Mutating a minibinder against a short-chain dehydrogenase

A lone tryptophan marked the binding site on this short-chain dehydrogenase, beside a helical stretch in which small and branched hydrophobic residues mingled with lysine and arginine. The starting design was a helical minibinder of 92 residues. Every structure and every effect on binding described here was computed, and none was measured.

Target sequence: MTTALITGTTAGLGAAFARRLARDGHDLVLVARDRQRLERQAVELHDRHGVSASVLAADLTRDDGIAAVEERLADPARPVGLLVNNAGFGQPGRYLQVPVADELRMLRLHCEAVLRLTSAAVPGMRRRGRGAVINVASVAAFAPRGTYGASKAWVVQFTQGAAADLRGEGVRLMALCPGFVRTEFHRRAGMSTGNIPGWMWLDADKVVATALRDLARGRTVSVPDARYKALLGVTRLVPRNALGGLTSRAGRSYGPGREGPDGQDGQDGQDGHDSRKKAD

Starting binder: MTLEEFLKELKEKLSKVKNKEEFLEVLMKEFAKFYKEHNDDDDDDPEEILDEFYEAMKEFFEEYSGNFEEYLPEFTEDFIDLLMDFLKFFFQ

Co-folded model of the target and the binder:
Amino acid sequence: MTTALITGTTAGLGAAFARRLARDGHDLVLVARDRQRLERQAVELHDRHGVSASVLAADLTRDDGIAAVEERLADPARPVGLLVNNAGFGQPGRYLQVPVADELRMLRLHCEAVLRLTSAAVPGMRRRGRGAVINVASVAAFAPRGTYGASKAWVVQFTQGAAADLRGEGVRLMALCPGFVRTEFHRRAGMSTGNIPGWMWLDADKVVATALRDLARGRTVSVPDARYKALLGVTRLVPRNALGGLTSRAGRSYGPGREGPDGQDGQDGQDGHDSRKKAD
Amino acid sequence: MTLEEFLKELKEKLSKVKNKEEFLEVLMKEFAKFYKEHNDDDDDDPEEILDEFYEAMKEFFEEYSGNFEEYLPEFTEDFIDLLMDFLKFFFQ
């Protein structure tokens, strides 16, 4: 059975990947910042599905955190056959509304960590003639939505280029571009965020199922699901000169929150909507 | 015609359809007309874009588990509102 390494695994889409891959019999390497949450998650997955789930506490906004995960991915004695680069932030606001230091930290997590971890994993996969990488992006990748959108567009473009460079070598790379994903926090609290209709929210387990199916089919980009494929199709059919006053009236009301519309959490779930975080 | 005027007229036309098939037909026809109205390149035929959009909408309806005909007025309202909100979000 293939070992899977998942970043940002303790909440949201990362947790859904961990549950599904454990149910399918994968041993896991769980990566996030909070060791105690990772240890609880590993015990739960082992108890429920009988798989080995090891813990790697690392801060992927830091060089030493990325280096620790690189070392694990490159270890030939413990091969990783599936890498899920899921760790990420949502950053609300337009260019210059977010401090540059915060934007740089986001770029390190969304872009540098993805590049370095993919580059650490792929050589072993090539030697074995099999392996896969899922890089979690966003539908925001297809919109001019500030540095957040640009970072996710970078992930899509990088993934497609790397997939093309590795064609025929048994290594699959795919960018996963979800829209609004309802997390366990949202389900447990019964909350709906913003003005997004309920039928628009994606179920995290279904997003993961779609991603794994699209990966198995050899897709290099997955847009779960038909709802978002249709919405993106509309954007290709609407000329920009028809957009008049549209953006000035509504754009402020529908910006992404701290969790982001794609279900990604920070490495340990700290970038949610909780405004109570102050000290420490 | 502005996007807001288009979506308002589309909403009215979609509210009169009887089923998923008519919904899709009106939707494709209206978006094709809107695209052509704003595109002065005679060689820029939206057929491929429309085909992809049609298939995406068809797949969406297949995944939608409700009784579409019973909920059509509410669905149409929500769909148009969502298009407006998504386009505002997307092009912000």

In the starting model, the binder's third helix lay along target residues A226 to L237, with its second helix next to L237 and P239. The fourth helix and tail, rich in phenylalanine, reached target W199, T235 and the segment from F142 to R145. Each mutant was built on the baseline, the best design up to that point, and compared with it.

The first mutant paired Y35N in the second helix with F86L in the fourth, and predicted binding was far weaker. Binder Y35 had rested on target L237, and F86 on target Y228, L231 and T235. The mutant could not be placed reliably, so its contacts were unknown. Losing two aromatic rings plausibly cost hydrophobic burial, but neither swap could be singled out. Both were dropped.

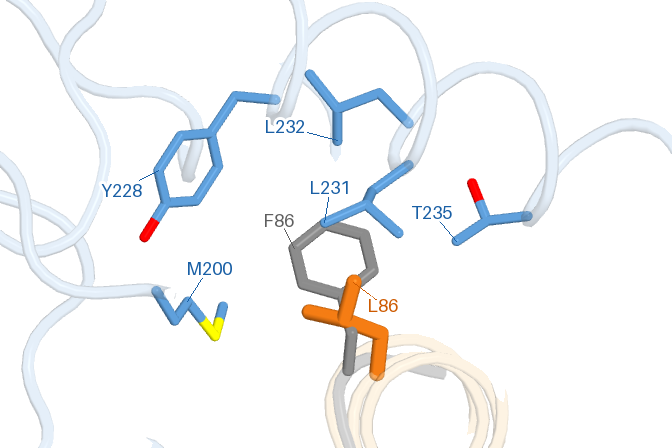
The F86L swap, with the old side chain gray, the new one orange, and target residues including Y228, L231 and T235 blue. The close-ups each come from a single predicted structure, whose polar contacts are dashed; the text counts only contacts that most of the models share.

Combining F60W in the third helix with Q92N at the C-terminus gave stronger predicted binding. Binder F60 had touched target W199, A226 and R227; the tryptophan kept the latter two and traded W199 for A230. N92 settled against target R252, which the glutamine had only grazed, while a few contacts disappeared elsewhere. Either the broader ring or the shorter amide may have fitted better, and the pair became the baseline.

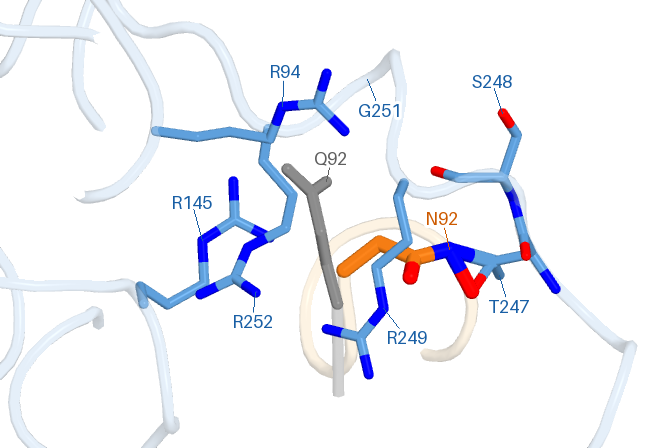
Q92N among target residues including R145, G251 and R252.

With K88V in the fourth helix and N92P in the tail, predicted binding was essentially unchanged. Valine lay against target L246 as the lysine had, while proline left target R252 and merely brushed P144 and R145. Binder M84 picked up target R249, possibly compensating. Neither swap was kept.

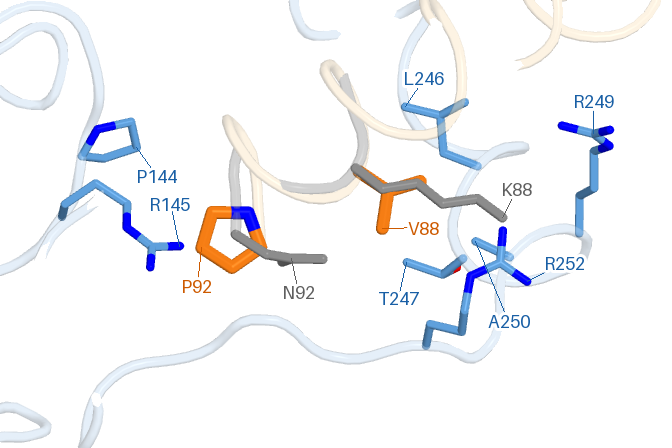
K88V and N92P near target P144, R145, L246 and R252.

K88N alone also left predicted binding about level. The short, polar asparagine only skimmed target L246, T247 and A250, suggesting that the lysine's contact with L246 had been worth little. The baseline stayed as it was.

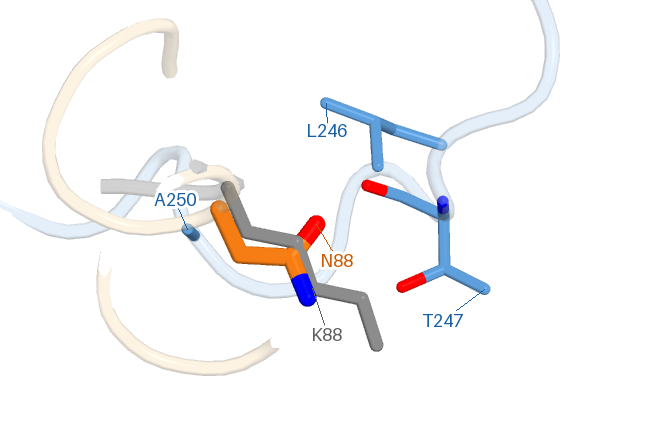
K88N beside target L246, T247 and A250.

In the third helix, I49R made no appreciable difference to predicted binding. Like the isoleucine, the arginine lay against target R236 and L237, although it brought a positive charge close to R236. Its long aliphatic stem, together with new contacts from binder Y35 and H38, may have offset the repulsion. I49 was retained.

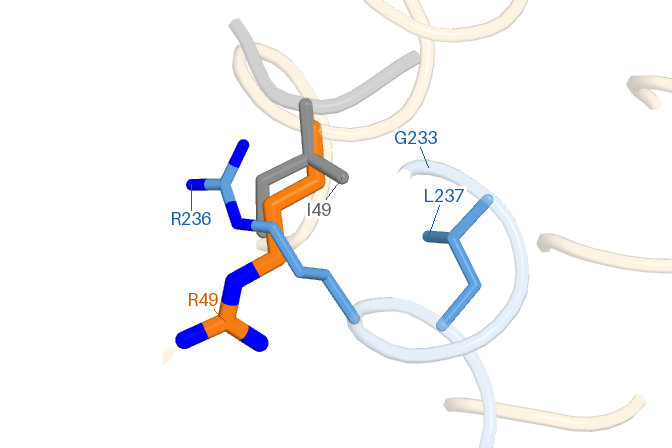
I49R next to target G233, R236 and L237.

A mutant carrying E52A in the third helix and F91M in the tail was predicted to bind about as well as the baseline. Alanine removed the salt bridge to target R236. Methionine preserved the phenylalanine's contacts with target P144, T235 and L243, exchanging R240 for A143. Neither the bridge nor the ring appeared essential, though opposing effects could have cancelled. The pair was set aside.

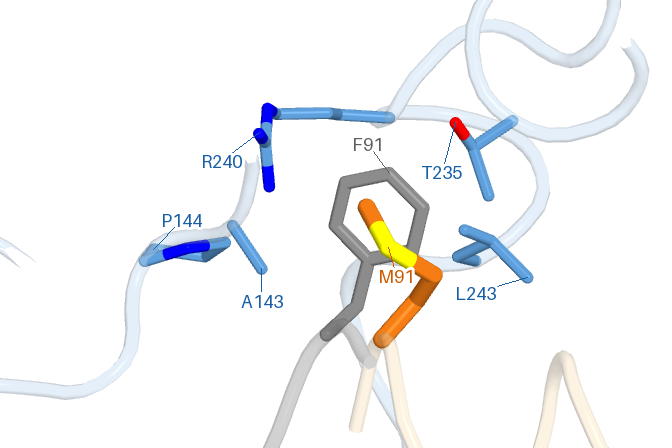
F91M with target A143, P144, T235, R240 and L243.

E52D and E63Y, both in the third helix, produced no real shift in predicted binding. Aspartate maintained the bridge to target R236. Tyrosine removed a negative charge near target D225, leaned on A226 and R227, and hydrogen-bonded to the A226 backbone. These contacts looked favorable and did not explain the flat result. Neither swap went forward.

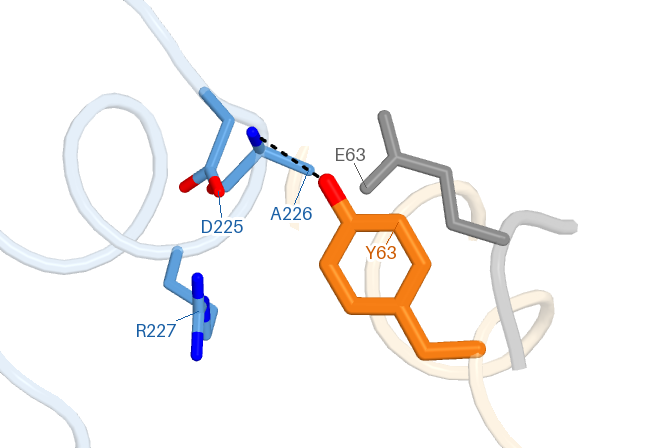
E63Y alongside target D225, A226 and R227.

When F86L was joined by K88M in the fourth helix, predicted binding became weaker. Where binder F86 had spanned target Y228, L231 and T235, leucine reached only L231. M88 kept the contact with target L246 and added Y254. Since other swaps at binder position 88 had been tolerated, the lost ring was the likelier cause, but F86L was never tested alone. The mutant was discarded.

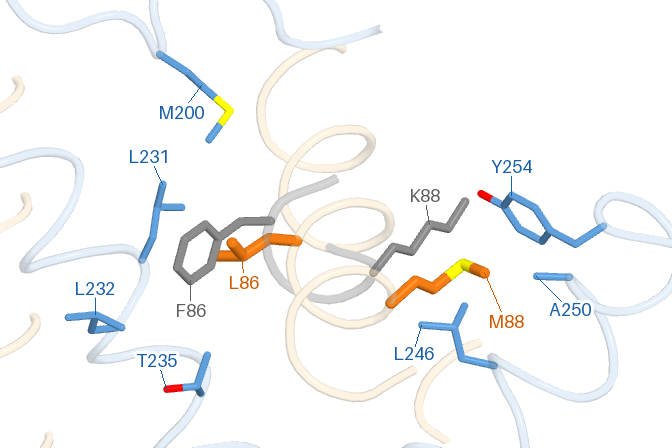
F86L and K88M with target L231, T235, L246 and Y254.

The single swap F53L, in the third helix, made predicted binding stronger. The phenylalanine had covered target A230, V234 and L237, and leucine kept just A230 and V234. Contacts also shifted along the binder's fourth helix: L83 gained target L231, F89 gained I196 and F90 gained V139, while others were lost. Perhaps a smaller hydrophobic side chain let the helices seat more comfortably against the target. L53 entered the baseline.

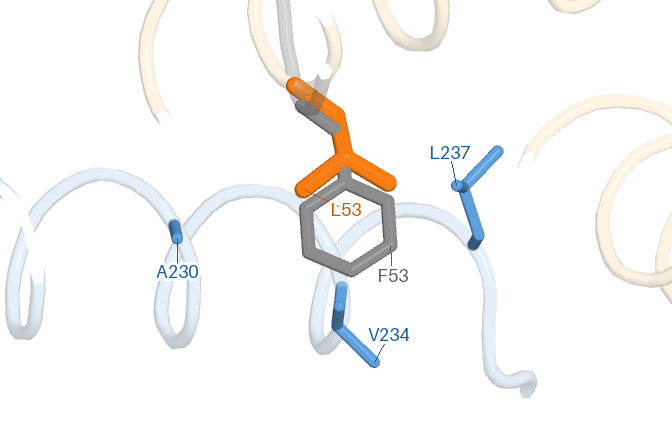
F53L facing target A230, V234 and L237.

At the same position, L53G led to far weaker predicted binding. Glycine gave up target A230 and V234 and scarcely reached G233. With no side chain, it probably left a cavity, and its flexibility may have destabilized the helix. The position thus seemed to need moderate hydrophobic bulk, and leucine stayed.

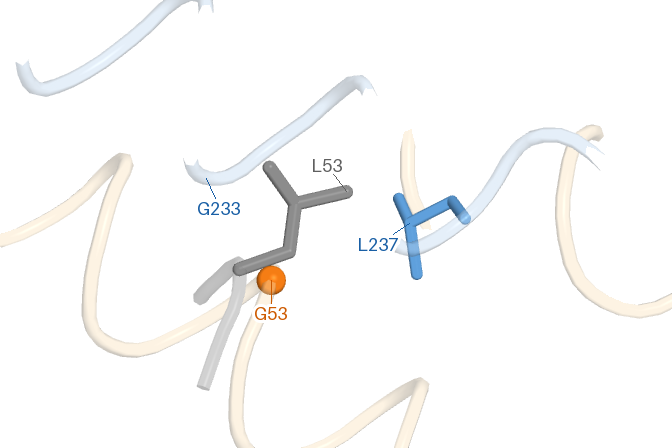
L53G near target G233 and L237, with the old binder superimposed on the new pose.

L82M and L87F were introduced together in the fourth helix, and predicted binding came out stronger. Methionine touched target W199, as the leucine had. Binder L87 had met only target T235 and L246, whereas F87 also reached V234, V238 and L243. A broad ring plausibly suited this cluster of aliphatic side chains, although its contribution could not be separated from the methionine's. Both swaps joined the baseline.

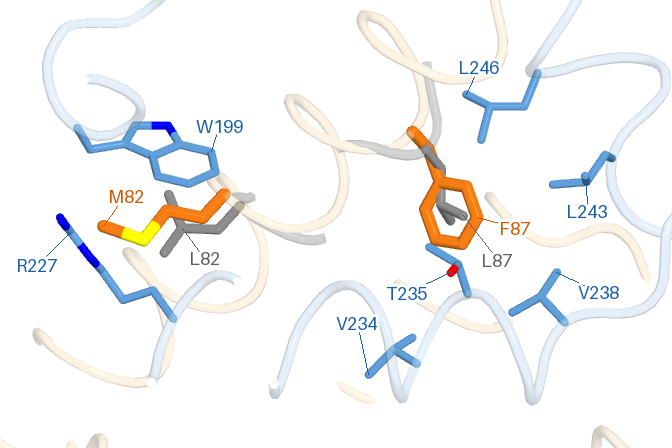
L82M and L87F with target W199, V234, T235, V238, L243 and L246.

After I49Y in the third helix and F89L in the fourth, predicted binding held steady. Tyrosine took over the isoleucine's contacts with target R236 and L237. L89 lost target Y254 but retained F180, I196 and M200, along with the hydrogen bond from its backbone to R145. Leucine apparently did most of the ring's work, but the pair was not adopted.

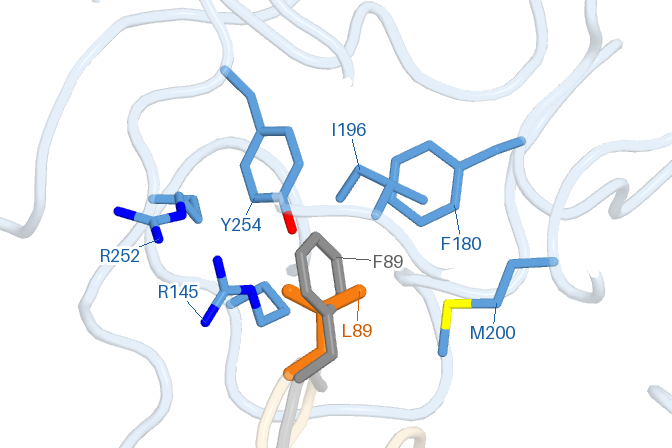
F89L amid target R145, F180, I196, M200 and Y254.

Pairing A56G in the third helix with K88N in the fourth yielded weaker predicted binding. Binder A56 had sat against target K229 and A230, which glycine hardly touched, and N88 lost the lysine's contact with target A250. A new salt bridge from binder E63 to target R227 did not make up the difference. K88N had been neutral on an earlier baseline, which pointed tentatively to the glycine, through lost packing or a looser helix. Both were rejected.

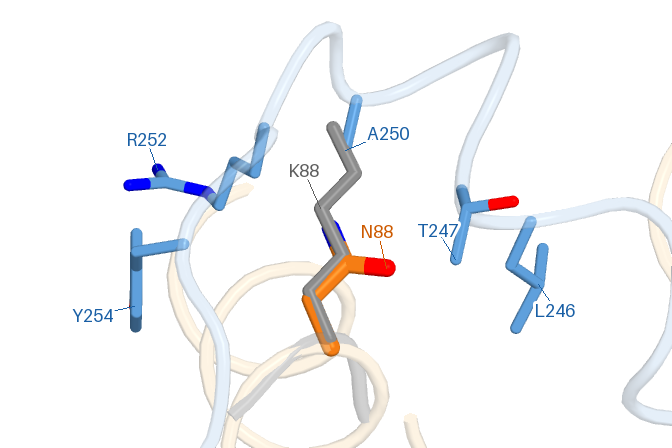
K88N near target L246, T247, A250 and R252.

The mutant with Y35I in the second helix and L50Y in the third was predicted to bind more weakly. Both positions touched target L237 before and after, so the local contacts offered no explanation. Farther away, binder F34 lost target V238, and binder F89 exchanged target F180 and Y254 for N195 and P197, hinting at a shift in how the binder sat. The baseline was kept.

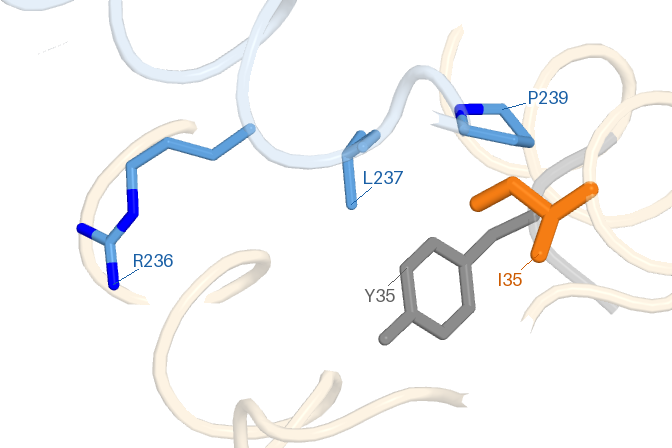
Y35I beside target R236, L237 and P239.

The best design overall carried F53L, F60W, L82M, L87F and Q92N. Its predicted binding was far stronger than that of the starting design, and its interface was modelled with confidence.

Final binder: MTLEEFLKELKEKLSKVKNKEEFLEVLMKEFAKFYKEHNDDDDDDPEEILDELYEAMKEWFEEYSGNFEEYLPEFTEDFIDMLMDFFKFFFN

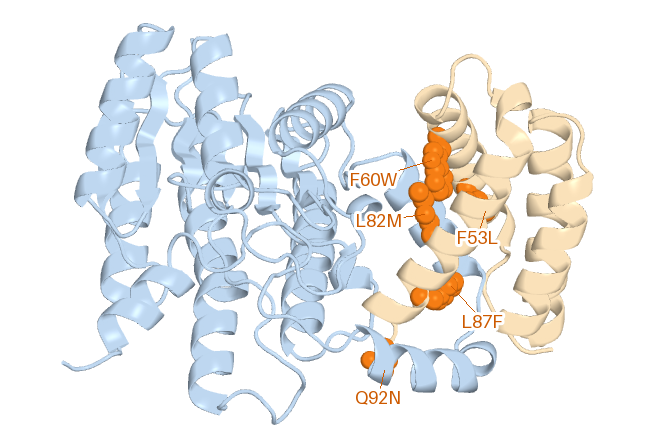
The whole final complex, with the target pale blue, the binder pale orange, and side chains that differ from the start as orange spheres.

Taken together, the predictions favored well-sized hydrophobic side chains along the target surface from Y228 to L246. On the binder, that meant leucine at 53 against target A230 and V234, and, on the evidence of paired swaps, phenylalanines at 86 and 87 around target T235 and alanine at 56. Binder W60 beside target R227, M82 on target W199 and N92 in the tail each belonged to a favored pair, though their separate worth remained unknown. Binder positions 49, 52, 63, 88, 89 and 91 accepted alternatives without predicted gain, and adjusting charges around the hydrophobic patch achieved little. The predictions argued against glycine on the contact face of the binder's third helix, against shrinking F86, and against combining Y35I with L50Y around target L237.